User: The target is the CBM20 domain of cyclomaltodextrin glucanotransferase from Bacillus sp.

Target sequence: VLSGNQVSVRFGVNNATTSPGTNLYIVGNVNELGNWDADKAIGPMFNQVMYQYPTWYYDISVPAGKNLEYKYIKKDQNGNVVWQSGNNRTYTSPTTGTDTVMINW

Starting binder: EILEIYPYLVEVGPPNSDGRRYWLSQQILDEDGEVVQAVNTPLPDEDEYEALKADPELAQEIAEELFEEFLAQQ

Here is the predicted structure of the unmutated complex.
């Protein structure tokens, strides 16, 4: 095995309403989360089948057992970005299996 | 129920962490023009993205078909 273990994590955000043409994305401190670069943010995120608007989710393969930091952003068709307010969210991924992490916008 | 499907093309650049770069996004609007649902479909390559970007009527047809398929899976 040439790389460390990856685990699948469902990242979700509630109460994230948008105007037409704007989608939700996640960005964070690892390559799999775009290394804090809004142009590399993961998305556009999904509402269905697991949830309903205005809850968005995306299942992402991330390093196992890793301390991650992340935020959600809204991006419109012109590339304008609105960042989730407050401190960076933190999360330690599991070493095996899967997990779901839900927060509010 | 739904009033209007509003499709549009999305390119992330450079590719995101799972390699996906192109999407057909569609937002479902109610009678007041407010978004009540959003659905995103990955596109296989730049050729498909460019074809849909250049042909809004085709993009609308495809978005409507995809949304009908999505509803059938509920």
């Amino acid at each position: 095995v040439l790389s460390g273990n990856q685990v699948s994590v469902r990242f979700g955000v509630n109460n994230a309403t948008t105007s037409p043409g704007t989608n939700l994305y996640i960005v964070g401190n690892v390559n799999e989360l775009g290394n804090w670069d809004a142009d590399k943010a993961i998305g556009p995120m999904f509402n269905q089948v697991m949830y309903q608007y205005p809850t968005w989710y995306y299942d992402i393969s991330v390093p196992a057992g890793k301390n991650l930091e992340y935020k959600y952003i809204k991006k419109d068709q012109n590339g304008n970005v609105v960042w989730q307010s407050g401190n960076n969210r933190t999360y330690t991924s599991p070493t095996t299996g899967t997990d779901t992490v839900m927060i509010n916008w | 129920e739904i009033l209007e499907i509003y499709p549009y093309l999305v390119e992330v650049g450079p590719p995101n962490s799972d390699g996906r770069r192109y999407w057909l996004s569609q937002q479902i609007l109610d009678e007041d023009g407010e978004v009540v649902q959003a659905v995103n479909t990955p596109l296989p390559d730049e050729d498909e993205y460019e074809a849909l970007k250049a042909d809004p009527e085709l993009a609308q047809e495809i978005a409507e078909e995809l949304f009908e398929e999505f509803l059938a899976q509920q």

Model: Every structure and binding outcome here comes from a prediction, not a measurement.

User: What do G13R and P14D do in the binder's loop?

Model: The mutant is probably less likely to bind, by the model, so the start remains the working design. Binder G13 grazes target D39 and P14 rests against target K40, but the mutant has no reliable placement. Replacing glycine and proline together may reshape the loop.

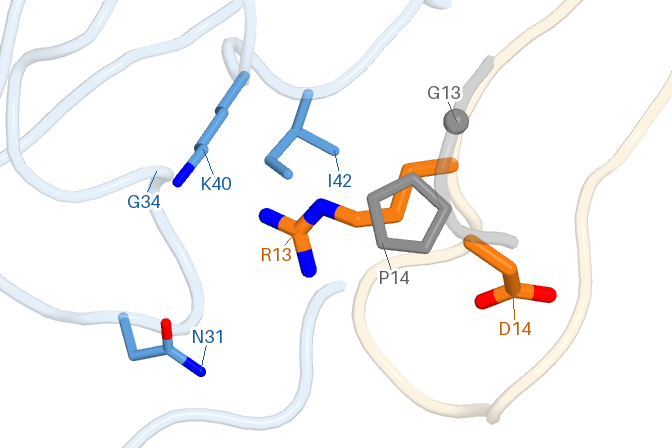
G13R and P14D near target N31, G34, K40 and I42, with the old binder overlaid on the new pose, old side chains gray, new ones orange and target residues blue. Throughout, dashed lines are the polar contacts of just the one model drawn; the discussion ignores those that don't recur across predictions.

User: What about G13H with Q27L?

Model: Predicted affinity falls, and neither swap is kept. Q27, on the binder's second strand, lies against target P20 and hydrogen-bonds to the backbone of G21 and T22. Leucine's side chain cannot make those bonds, though two swaps and an uncertain pose leave the cause open.

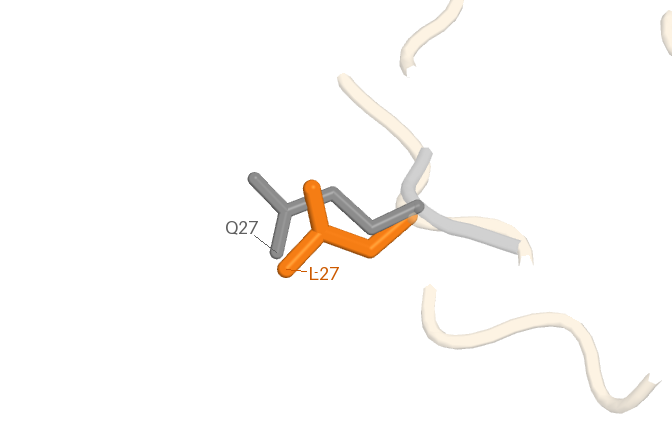
Q27L, with the old binder overlaid on the new pose and no target residue close enough to draw.

User: And Q27T with Q37M?

Model: This mutant far outperforms the start in silico and becomes the working design. Binder T27 retains the contact with target P20 and the bond to G21, losing the bond to T22. On the binder's third strand, M37 only brushes target N47, Q48 and Y53, as glutamine does. These contacts do not explain the gain or single out either swap.

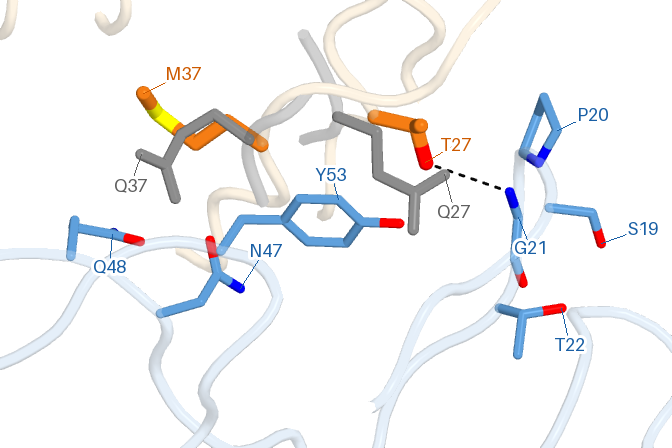
Q27T and Q37M beside target S19 to T22, N47, Q48 and Y53.

User: How do A38Q and I62F fare?

Model: Predicted affinity rises sharply, and both join the working design. Binder Q38 preserves alanine's backbone hydrogen bond to target N47 and its contact with W56, while also reaching target N23. Position 62, in the binder's second helix, has no lasting target contact before or after, and binder Y6 loses its contact with target G21. Either swap could be responsible.

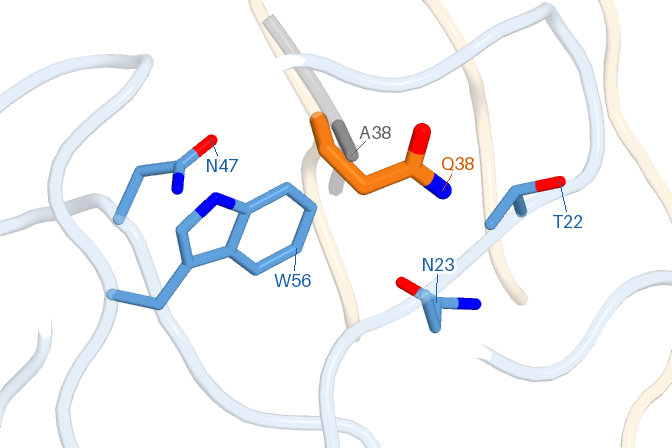
A38Q among target T22, N23, N47 and W56.

User: What happens with N40Y?

Model: By the model, it is far less likely to bind, so N40 stays. This asparagine on the binder's third strand sits against target P44 and hydrogen-bonds to N23 and the M45 backbone. With tyrosine, no dependable pose emerges; its ring may be too bulky for that polar arrangement.

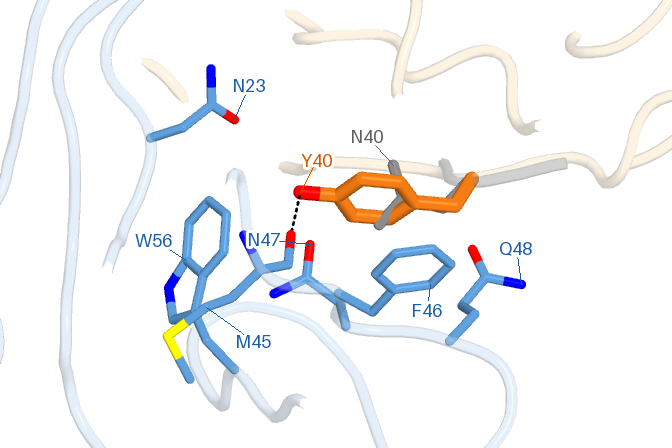
N40Y near target N23, M45 to Q48 and W56, with the old binder overlaid on the new pose.

User: And N40H?

Model: It also underperforms badly in silico and is dropped. The model cannot place it with confidence. Histidine can form hydrogen bonds, but presumably not with the geometry that lets asparagine bridge target N23 and M45.

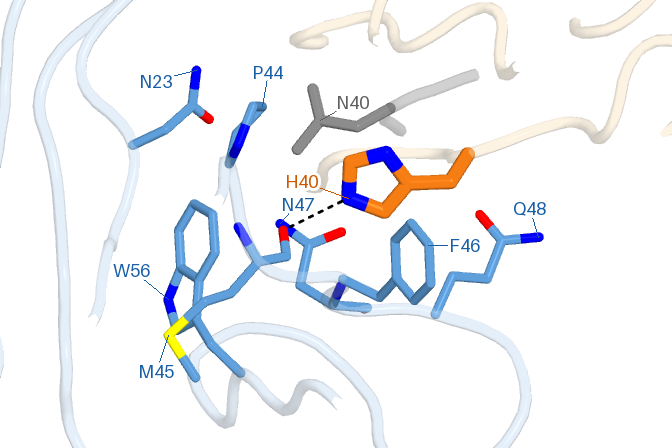
N40H beside target N23, P44 to Q48 and W56.

User: What does P14K do?

Model: Predicted affinity is about level, and P14 stays. Lysine keeps proline's contact with target K40 and bonds to the target's N31 backbone. Binder G13, N16 and S17 also gain contacts, so a busier interface need not be a better one.

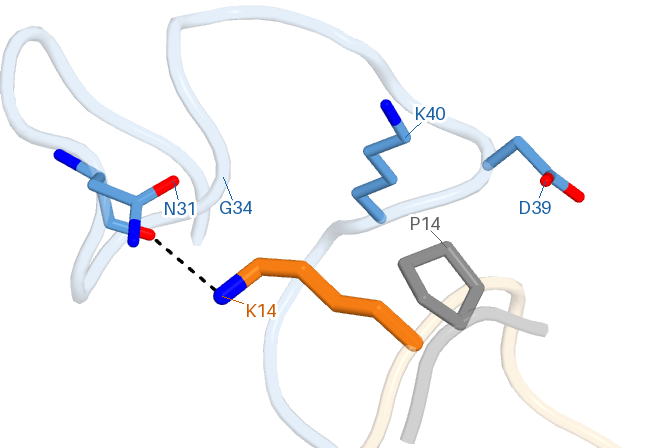
P14K near target N31, G34, D39 and K40.

User: How about N16D with T27E?

Model: Predicted affinity falls steeply, and both are discarded. Binder N16 lies against target I42 and G43 and hydrogen-bonds to Y58 and the G43 backbone, while binder T27 engages target P20 and G21. The mutant's pose is unresolved. Carboxylates cannot donate hydrogen bonds and are costly to bury, which could matter at either site.

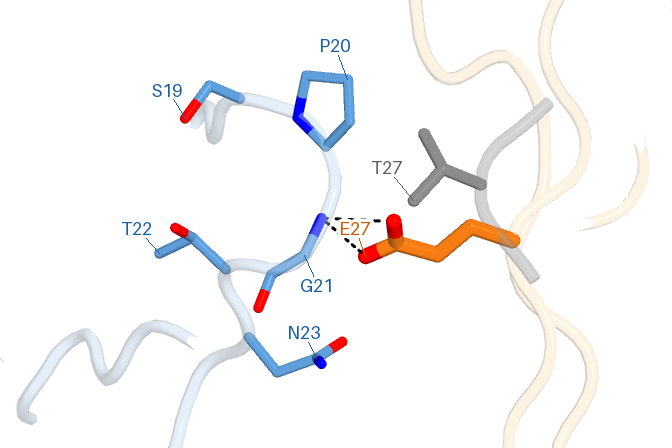
T27E beside target S19 to N23.

User: What comes of V12T?

Model: It is more likely to bind, by the model, and becomes the working design. In this binder loop, valine skims target Y25, G43 and P44, whereas threonine skims only G43. The contacts offer no explanation, though a similarly sized polar group might suit the loop better.

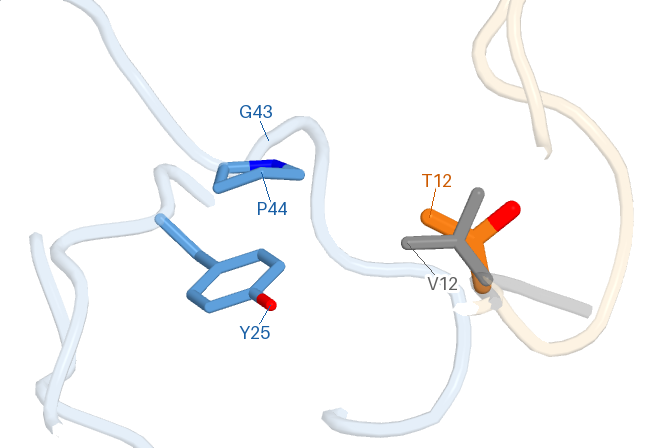
V12T near target Y25, G43 and P44.

User: And Q38A with V39I?

Model: The mutant performs about the same in silico, so the working design stands. Binder A38 loses target N23 but retains N47 and W56, and binder S25 gains a bond to N23. I39 gives up valine's faint contact with target Q48. This suggests the glutamine side chain is dispensable here.

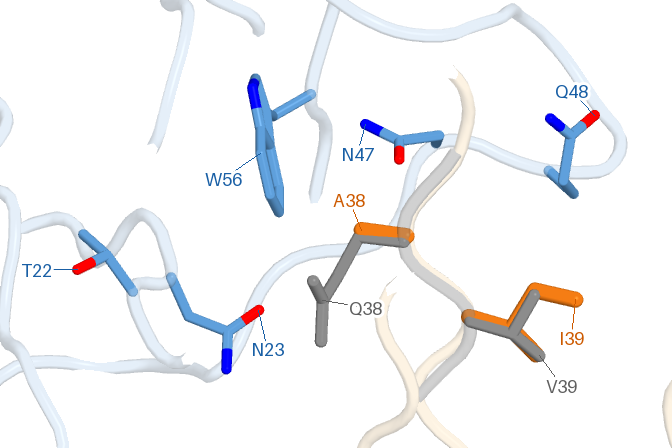
Q38A and V39I among target T22, N23, N47, Q48 and W56.

User: What about R20D with M37R?

Model: The pair underperforms by a wide margin in silico and is left out. Binder R20 lightly touches target F46 and Y58, while aspartate holds no steady contact. Binder R37 hydrogen-bonds to target Q48, replacing methionine's packing there. Despite new bonds elsewhere, binder V10 loses target P44, and N16 loses its contact with target I42 and its bond to G43. The charge reversal may disturb the loop, but its effect is not isolated.

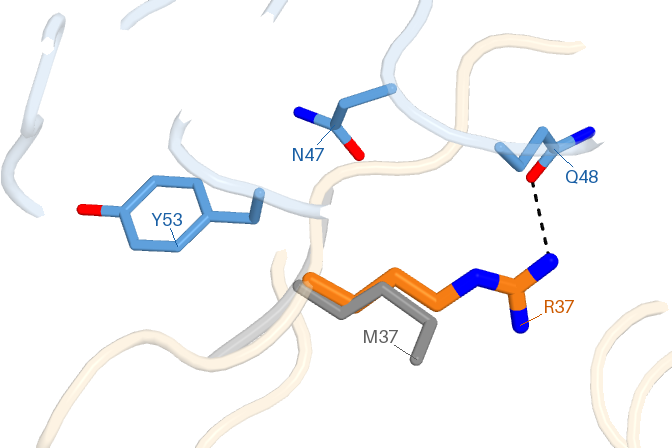
M37R beside target N47, Q48 and Y53.

User: How do N16I and N40L do?

Model: They make binding far less likely, by the model, so both asparagines stay. Binder I16 lies against target N31, E32 and I42, without the old bonds to G43 and Y58. Binder L40 meets target P44 and F46 and bonds through its backbone to Q48, but loses the bonds to N23 and M45. Hydrophobic packing seems a poor substitute for hydrogen bonds at one or both sites.

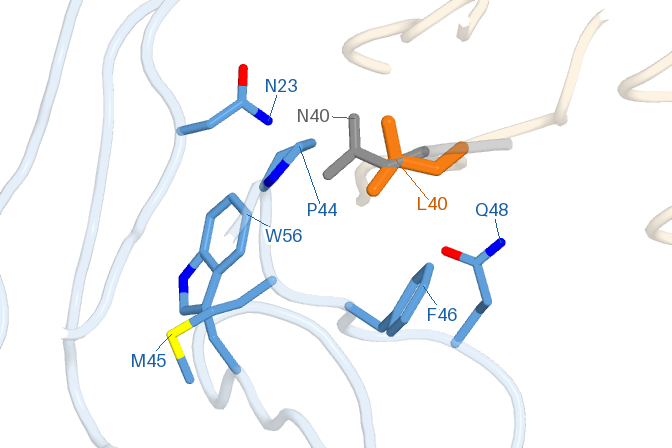
N40L among target N23, P44, M45, F46, Q48 and W56.

User: What does T27D do?

Model: Predicted affinity hardly moves, and T27 stays. Aspartate keeps a bond to the target's G21 backbone but loses the packing against P20, while contacts shift around binder Y6, M37 and Q38. Negative charge thus seems tolerable here, so the N16D and T27E result may reflect glutamate's length or the swap at 16.

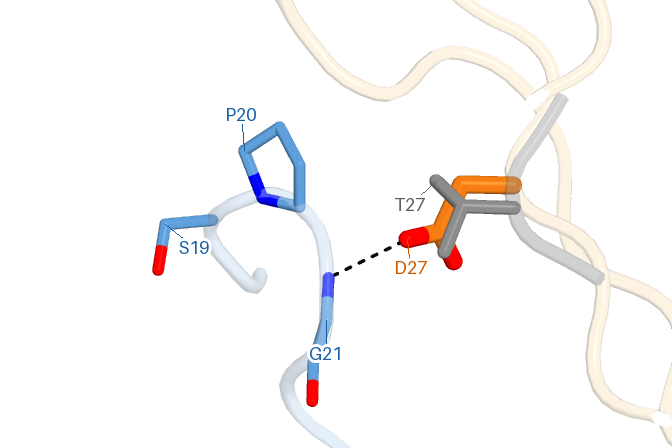
T27D beside target S19, P20 and G21.

User: And S17E with V39I?

Model: Predicted affinity drops a long way, and neither is kept. Binder E17 forms a salt bridge with target K40, replacing serine's packing against target E32 and its bond to that residue's backbone. I39, like valine, only grazes target Q48. Binder Y6 and P15 gain contacts, while V10, P14 and N16 lose some. Since V39I also appears in a neutral mutant, S17E is the likelier cause, perhaps by shifting the loop.

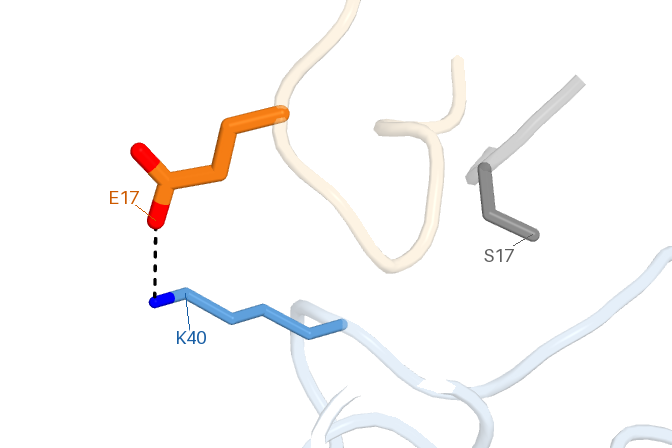
S17E near target K40, with the old binder overlaid on the new pose.

User: Which design ranks best overall?

Model: The one carrying V12T, Q27T, Q37M, A38Q and I62F, which far outperforms the start in silico and has a confidently predicted interface.

Its sequence: EILEIYPYLVETGPPNSDGRRYWLSQTILDEDGEVVMQVNTPLPDEDEYEALKADPELAQEFAEELFEEFLAQQ

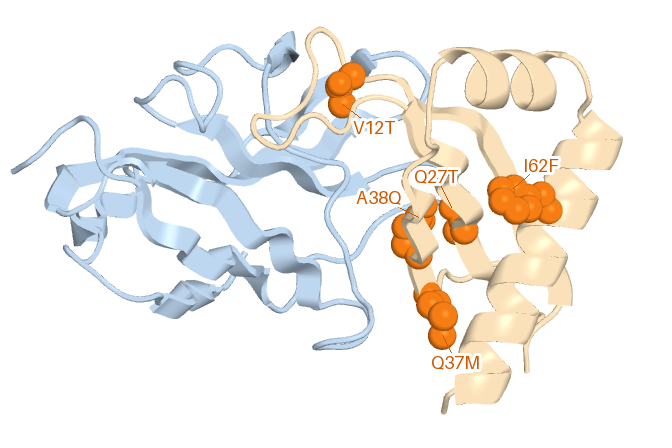
The final complex, with the target pale blue, the binder pale orange and side chains that differ from the start as orange spheres.

User: What does this target want from a binder?

Model: The predictions favor compact polar side chains that hydrogen-bond to the target's backbone. The clearest case is binder N40, which reaches target M45 and also N23. Paired swaps suggest keeping binder N16 for target G43 and Y58, and S17 for target E32. At binder position 27, facing target G21, threonine or aspartate serves, and at 12 threonine is preferred to valine.

Aromatic and aliphatic residues supply the surrounding modelled packing: binder Y6 and Y8 against target Q77, W23 against target P44, F46 and Y58, L29 and V35 against target P20, and M37 and F70 against target Q48. None of these is varied alone.

The predictions disfavor tyrosine or histidine at binder position 40 and making both asparagines hydrophobic. Less certainly, because those swaps come in pairs, they also disfavor acidic side chains at binder positions 16, 17 and 20.